# Mutating a minibinder against methoxymalonate biosynthesis protein

The target was methoxymalonate biosynthesis protein from Actinomycetes, possibly a single domain of it.

Target sequence: MADDRIRNELRTFVRDRTGIETADGKDLFGQGLISSMFAMELVVYVEETFEVEIVGRDLALDNFRSIDAMATLVGRLRGDDAA

Starting binder: MSEEDEEIIEAVIRELKEIVRKARRRGEYDYLEPFVDAIISALLALEDDEALEELKRVFKRNKRRFRESAREADEEDEDTSYEEAFERIAKLLQ

The predicted pose of the binder on its target:
Amino acid sequence: MADDRIRNELRTFVRDRTGIETADGKDLFGQGLISSMFAMELVVYVEETFEVEIVGRDLALDNFRSIDAMATLVGRLRGDDAA
Amino acid sequence: MSEEDEEIIEAVIRELKEIVRKARRRGEYDYLEPFVDAIISALLALEDDEALEELKRVFKRNKRRFRESAREADEEDEDTSYEEAFERIAKLLQ
Repeated sequence: MADDRIRNELRTFVRDRTGIETADGKDLFGQGLISSMFAMELVVYVEETFEVEIVGRDLALDNFRSIDAMATLVGRLRGDDAA
Repeated sequence: MSEEDEEIIEAVIRELKEIVRKARRRGEYDYLEPFVDAIISALLALEDDEALEELKRVFKRNKRRFRESAREADEEDEDTSYEEAFERIAKLLQ
């Protein structure tokens, strides 16, 4: 339920910015099609949409490599509640 | 990497997040992309002792262009302060 909502938001964002329907497990950066700027845009979008803070090691590119990876990250961060 | 370098990089990350948040609302990435991209590339190498020095080198090489891009973006929207954010990053990377 919450995981479905997270994925729906992420799918919509990626489609709106890239024009491409992307499977949840597809590597967004694997062919050099998505810039480092877009990666930071994903970070900001995730922070604002899901009300989490992404710092330090959580900024690793692997966490943003796919919709699946981002959904996992969000689930982990929301379980720890922001102070 | 020293604790001071980590604090500088974290401060730059904080400024980048604000820049991108504002630019996302306006769709104004073209002016800021070279600047943001250079800093993000260095952030991907956070444990590299040379990452901060590379950031300083790229920033120094492109300082005028980055400042002009930030100023142009601010002229299109009174509510933005990209040039101020640029100057704060410039001070951190002195």

No binding was measured here; every structure and outcome is a prediction.

## Round 1: Tyr29→Arg

With Tyr29→Arg in place, the target was predicted to be engaged about as well as by the parent, the best design so far. The binder's loop tyrosine had rested against target Met37 and Glu41. Arginine formed a salt bridge with Glu41 but left Met37 and approached the target's positive Arg17, changes that may have cancelled. The parent was kept.

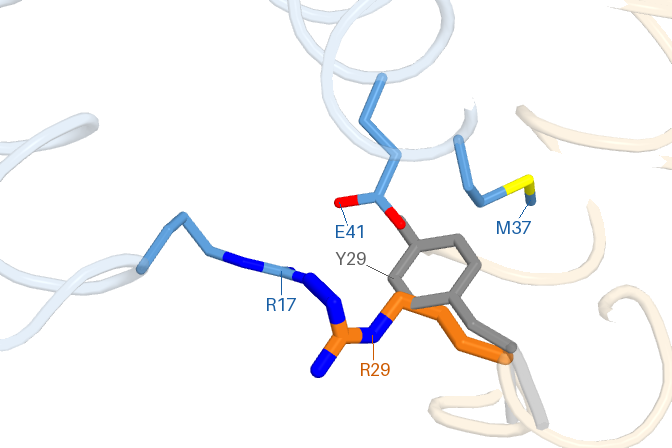
Tyr29→Arg near target Arg17, Met37 and Glu41, with the old side chain gray, the new one orange and target residues blue. These views use one predicted model apiece and draw its polar contacts as dashes; the discussion ignores those that don't recur across predictions.

## Round 2: Ala45→Glu + Asp48→Leu

Following Ala45→Glu + Asp48→Leu, the complex showed improved predicted binding. Binder position 45 had no lasting contact before or after. In helix 3, leucine reached target Gly56, which aspartate had not, while binder Leu32 took over from Tyr29 against target Met37. Covering the glycine may have helped, though neither mutation was tested alone. Both were carried forward.

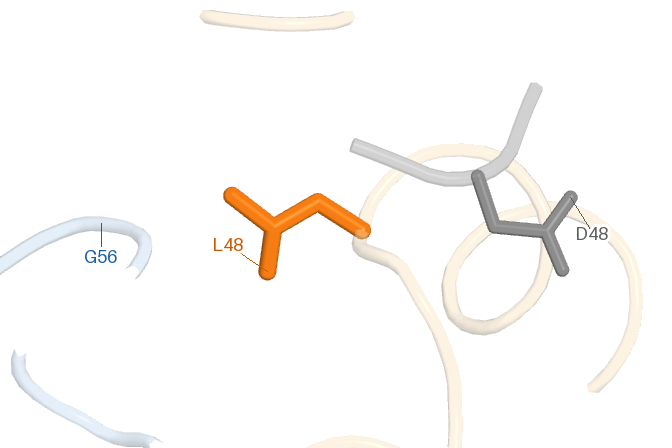
Asp48→Leu beside target Gly56, with the old binder laid onto the new pose.

## Round 3: Arg21→Asp + Tyr29→Asp

Computationally, the binder carrying Arg21→Asp + Tyr29→Asp bound far less favorably than the parent, and no reliable pose emerged. Arg21, in helix 1, had paired with target Glu47 and Glu48, and Tyr29 had touched target Arg17 and Glu41. Aspartates facing these glutamates would probably be repelled. The pair was dropped.

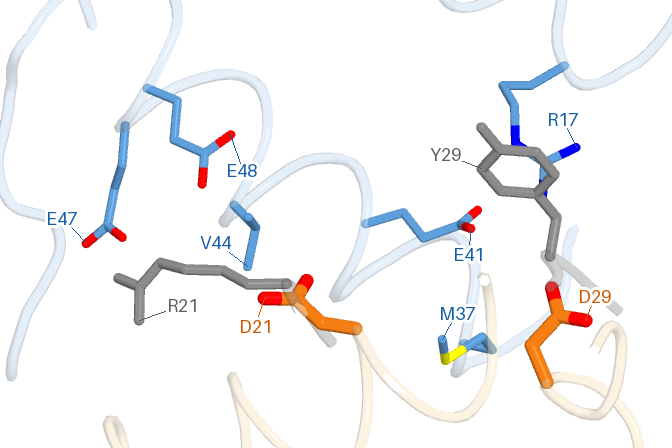
Arg21→Asp + Tyr29→Asp laid onto the parent's pose, near target Glu41, Glu47 and Glu48.

## Round 4: Tyr29→His + Leu44→Asn

Swapping in Tyr29→His + Leu44→Asn left the modelled binding much like the parent's. Histidine lay against target Met37 and Glu41. In helix 2, Leu44 had only grazed target Ala39, Leu59 and Leu61, whereas asparagine met Ala60. The pose shifted, taking binder Leu16 and Val20 off target Met40 and bringing binder Val36 onto target Ser36 and Met37. Neither mutation was retained.

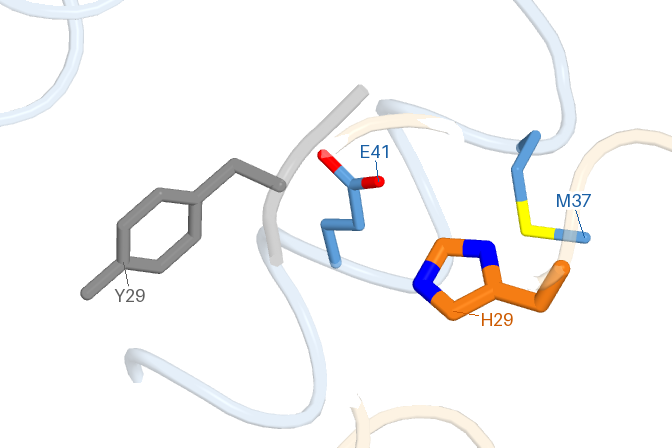
Tyr29→His beside target Met37 and Glu41, with the old binder laid onto the new pose.

## Round 5: Ile40→Ala

In the predictions, Ile40→Ala appeared to boost binding. This helix 2 isoleucine had contacted target Ser36, Met37 and Met40. Alanine kept only Ser36, but binder Leu44 gained a backbone-to-backbone hydrogen bond with target Leu61. The smaller side chain plausibly let the helix settle closer. This became the parent.

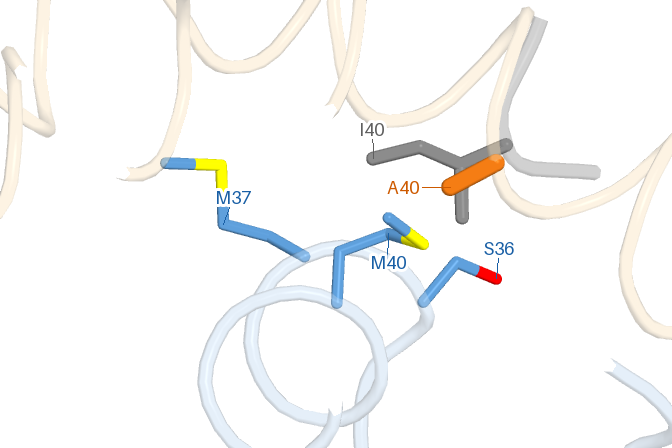
Ile40→Ala facing target Ser36, Met37 and Met40.

## Round 6: Lys17→Leu + Tyr29→Pro

With Lys17→Leu + Tyr29→Pro in place, the modelled engagement was much worse than the parent's. Lys17, in helix 1, had formed a salt bridge with target Glu47 and a hydrogen bond to the target's Ile54 backbone. Leucine offered only nonpolar contact with target Met40, Val43 and Val44, and proline lost touch with target Glu41. The pose moved and the bond to target Leu61 disappeared. Both were discarded.

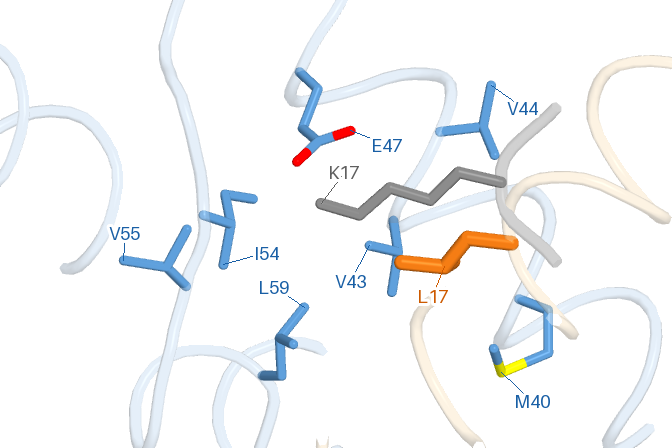
Lys17→Leu among target Met40, Val43, Val44, Glu47 and Ile54.

## Round 7: Lys91→Glu

Following Lys91→Glu, predicted binding was essentially unchanged. Neither side chain at this helix 4 position made steady contact with the target, which probably made the charge reversal harmless. Binder Glu33 and Asp37 picked up contacts with target Met37 without evident benefit. The parent stayed.

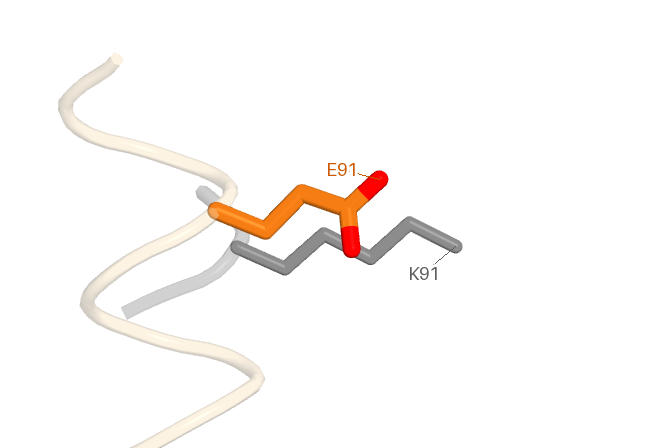
Lys91→Glu, with no target residue close enough to draw.

## Round 8: Tyr29→Ser

Computationally, the binder carrying Tyr29→Ser bound comparably to the parent. Serine only brushed target Glu41, where tyrosine had packed, and binder Leu44 gained contact with target Met40. The aromatic ring seemed dispensable, but serine was not adopted.

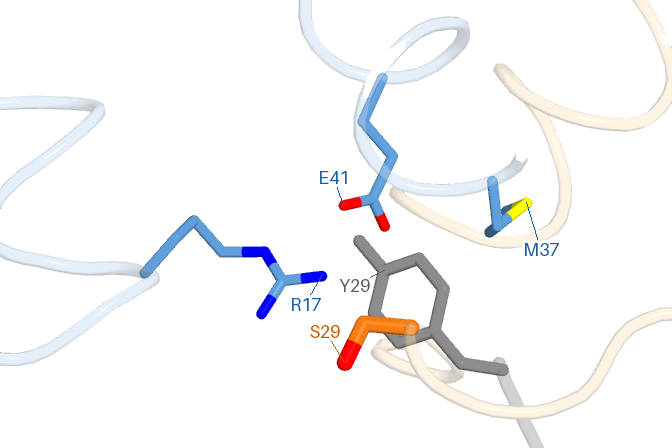
Tyr29→Ser near target Arg17, Met37 and Glu41.

## Round 9: Lys17→Val + Arg21→Met + Tyr29→Arg + Ala40→Met

Swapping in Lys17→Val + Arg21→Met + Tyr29→Arg + Ala40→Met gave a far weaker predicted binder, with no trustworthy pose. The first two mutations removed charges that had paired with target Glu47 and Glu48, and the last restored bulk opposite target Ser36. Arginine at 29 had been tolerated earlier, so the other three were likelier causes. All were dropped.

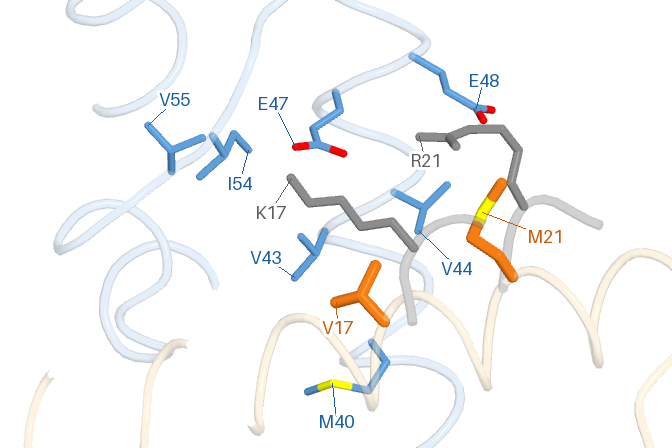
Lys17→Val + Arg21→Met near target Val44, Glu47, Glu48 and Ile54.

## Round 10: Leu16→Ile + Val20→Ile + Leu44→Ser + Glu68→Gly

In the predictions, Leu16→Ile + Val20→Ile + Leu44→Ser + Glu68→Gly appeared to compromise binding severely. In helix 1, Ile16 scarcely reached target Met40, where leucine had packed, while Ile20 kept valine's partners. Ser44 gave up most of leucine's contact with target Ser36, Leu59 and Leu61. Position 68 made no contact, although glycine could destabilize its helix. Thinner hydrophobic packing was a plausible cause, and the set was rejected.

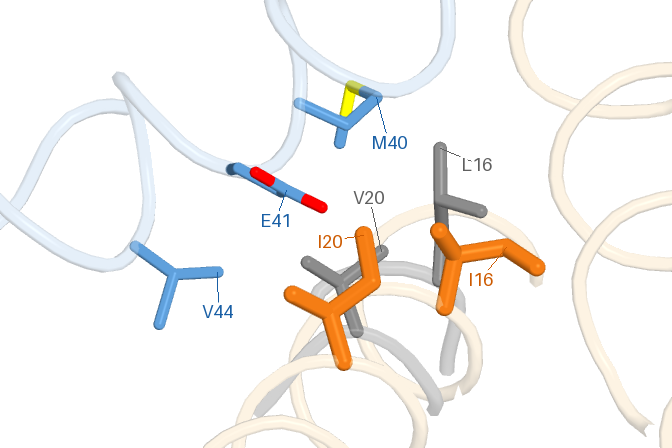
Val20→Ile + Leu16→Ile opposite target Met40, Glu41 and Val44.

## Round 11: Lys17→Val

With Lys17→Val in place, the target was predicted to be engaged far worse than by the parent. Valine touched only target Val43, losing the links to Glu47 and Ile54, and the bond to target Leu61 also broke. A new salt bridge between binder Glu6 and target Arg57 did not compensate. This single change suggested that lysine's reach and charge mattered, and lysine stayed.

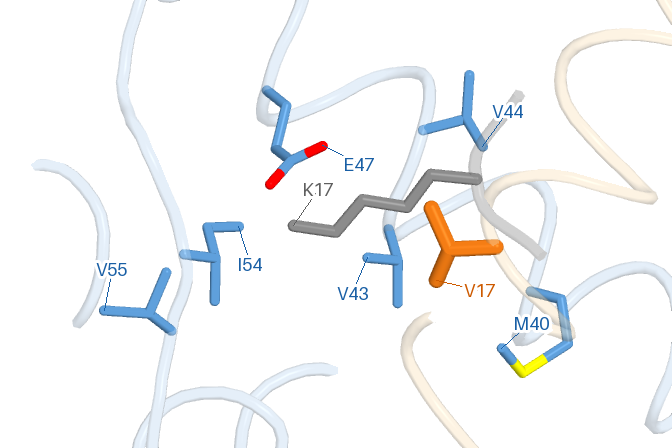
Lys17→Val near target Val43, Val44, Glu47 and Ile54.

## Round 12: Leu16→Lys + Tyr29→Leu + Leu44→Met

Following Leu16→Lys + Tyr29→Leu + Leu44→Met, predicted binding was badly impaired, and the binder could not be placed with confidence. Lysine would put a charge against target Met40, and methionine might fit differently between target Ser36, Leu59 and Leu61. The blame could not be apportioned, and all three were abandoned.

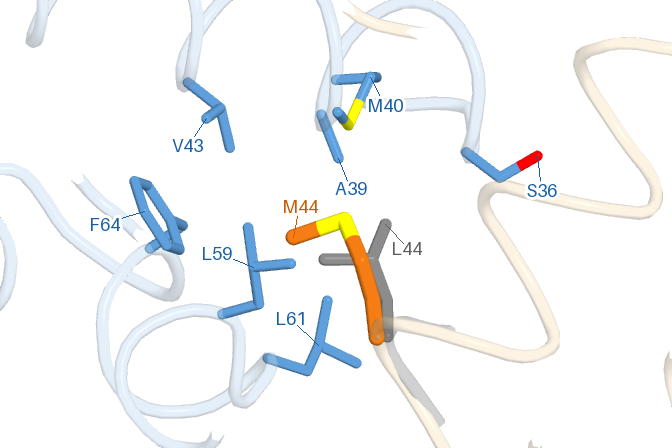
Leu44→Met among target Ser36, Met40, Leu59 and Leu61.

## Round 13: Val36→Ile + Ser41→Ala + Leu43→Glu

Computationally, the binder carrying Val36→Ile + Ser41→Ala + Leu43→Glu bound much less favorably than the parent. Along helix 2, Ile36 made fuller contact with target Met37, and position 41 still just skimmed target Ser36. Glu43 largely lost leucine's contact with target Leu59, a greasy neighbor that probably suited a carboxylate poorly. None was kept.

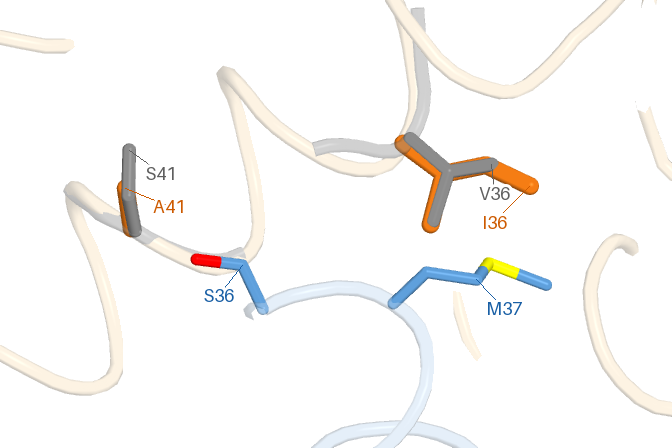
Val36→Ile + Ser41→Ala beside target Ser36 and Met37.

## Round 14: Val36→Arg + Ala40→Lys

Swapping in Val36→Arg + Ala40→Lys produced a much weaker binder in the model. Arg36 reached target Ser36, which Ala40 had touched, while Lys40 found no steady partner. The pose shifted, separating binder Leu16 from target Met40 and breaking the bond to target Leu61. Long, charged side chains may not have fitted here, and the parent stood.

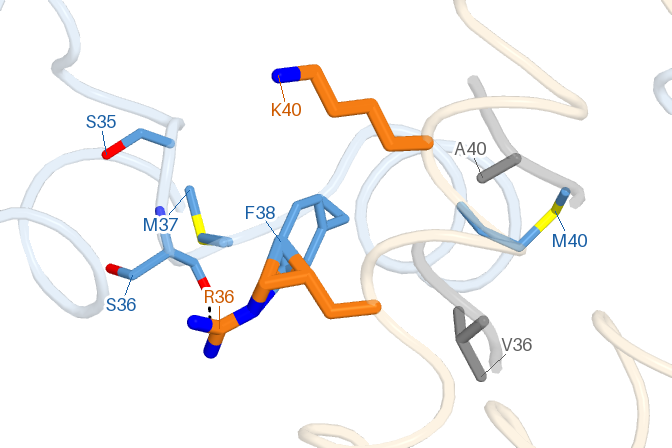
Ala40→Lys + Val36→Arg near target Ser36, Met37 and Met40.

## Round 15: Leu16→Tyr

In the predictions, Leu16→Tyr appeared to compromise binding heavily. Tyrosine still met target Met40, but binder Leu44 lost its backbone bond to target Leu61. The larger ring may have held the two surfaces apart. Leucine was retained.

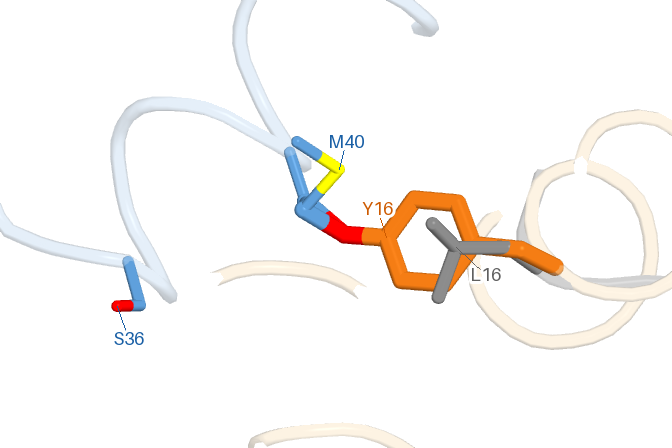
Leu16→Tyr beside target Ser36 and Met40.

## Round 16: Asp30→Glu + Ala51→Arg + Glu72→Arg

With Asp30→Glu + Ala51→Arg + Glu72→Arg in place, the target was predicted to be engaged better than by the parent. Binder positions 30 and 72 stayed clear of the interface. Where alanine had made no contact, Arg51 reached from helix 3 to hydrogen-bond with the backbone of target Gly56 and Leu59. Binder Asp37 also bonded to the backbone of target Ser36 and Met37. These bonds offered a likely explanation, though no mutation was isolated. All three were carried forward.

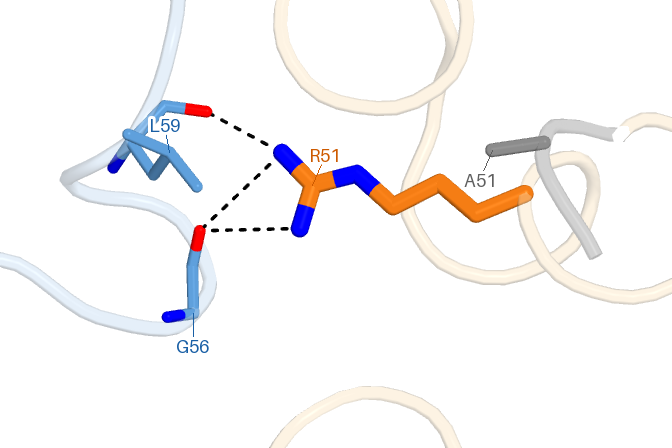
Ala51→Arg beside target Gly56 and Leu59.

## Round 17: Arg24→Gln + Leu32→Trp + Ala40→Thr

Following Arg24→Gln + Leu32→Trp + Ala40→Thr, modelled binding was about the same. Gln24, in helix 1, lost arginine's salt bridge to target Glu48 and its contact with target Phe13. Trp32 met target Met37 more fully than leucine had, and the small Thr40 still touched target Ser36. Gains and losses may have balanced, and the parent remained.

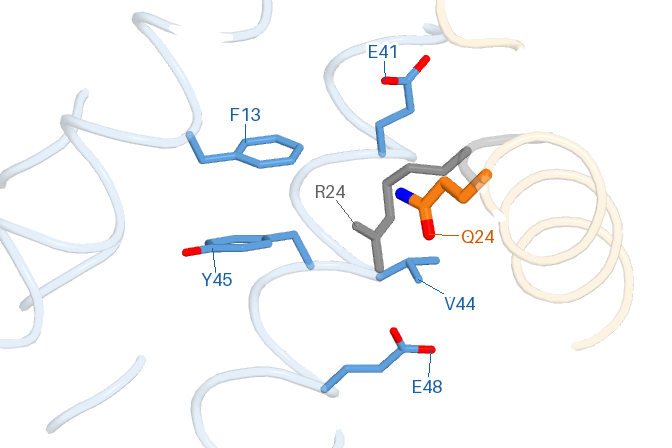
Arg24→Gln near target Phe13, Glu41, Val44 and Glu48.

## Round 18: Val20→Trp

Computationally, the binder carrying Val20→Trp bound far less favorably than the parent. Tryptophan kept valine's contacts with target Met40, Glu41 and Val44 and added Met37. However, binder Tyr29 left target Glu41, and binder Asp37 lost its bond to target Ser36. Crowding was the probable cost, and valine stayed.

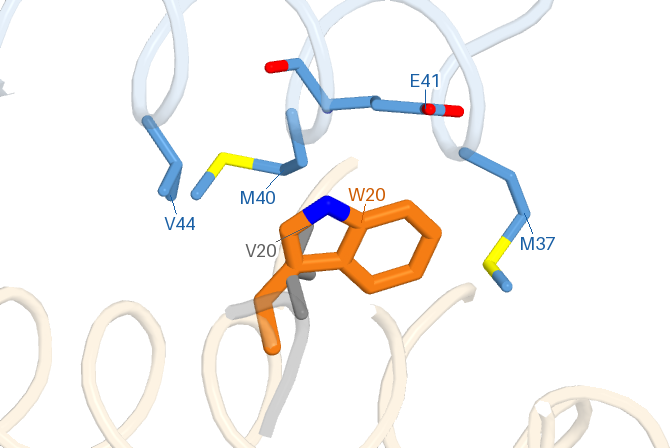
Val20→Trp against target Met37, Met40, Glu41 and Val44.

## Round 19: Ile9→Val + Tyr29→Asn + Leu48→Gln + Ala70→Leu

Swapping in Ile9→Val + Tyr29→Asn + Leu48→Gln + Ala70→Leu gave a stronger predicted binder. Gln48 lay against target Gly56 and Arg57 as leucine had, Asn29 gave up tyrosine's contacts with target Met37 and Glu41, and binder positions 9 and 70 made none. The contacts did not explain the gain. All four were kept.

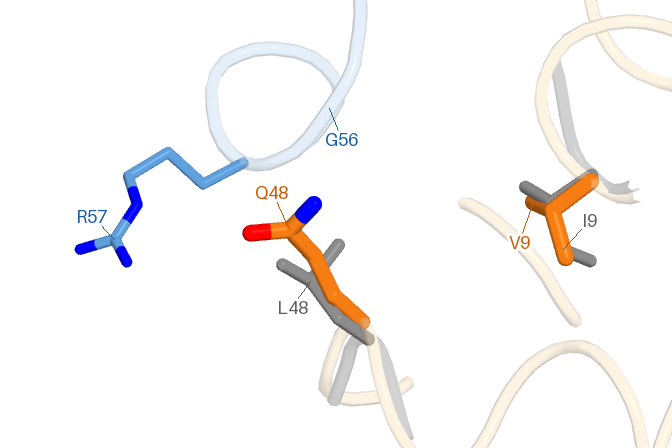
Leu48→Gln + Ile9→Val, with target Gly56 and Arg57.

## The final design and what the target wants

The round 19 design was the best overall, with a confidently modelled interface and far better predicted binding than the start.

Final binder: MSEEDEEIVEAVIRELKEIVRKARRRGENEYLEPFVDAIASALLELEQDERLEELKRVFKRNKRRFRESLRRADEEDEDTSYEEAFERIAKLLQ

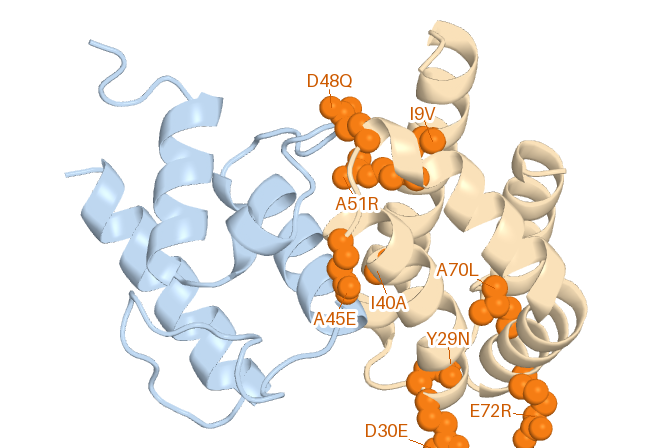
The final complex, with the target pale blue, the binder pale orange and side chains that differ from the start as orange spheres.

The predictions favored a snug hydrophobic center, with binder Leu16 and Val20 against target Met40, and binder Ile13, Leu43 and Leu44 against target Leu59. A small residue at binder position 40, alanine or perhaps threonine, seemed to leave room for close approach.

Around that center, they favored positive side chains facing the target's glutamates. Binder Lys17, paired with target Glu47 and the Ile54 backbone, had the clearest support. Arg21 was changed only in combinations, and Arg24 looked more replaceable. The target's Gly56–Leu61 stretch offered backbone hydrogen bonds, taken up by binder Glu10, Leu44 and Arg51, while binder position 48 accepted leucine or glutamine. Position 29 tolerated varied side chains.

The predictions argued against large aromatics at binder positions 16 and 20 and against replacing Lys17 with a hydrophobic residue. Less certainly, since these came in combinations, they disfavored acid at 21 and charged residues at 16, 36, 40 and 43.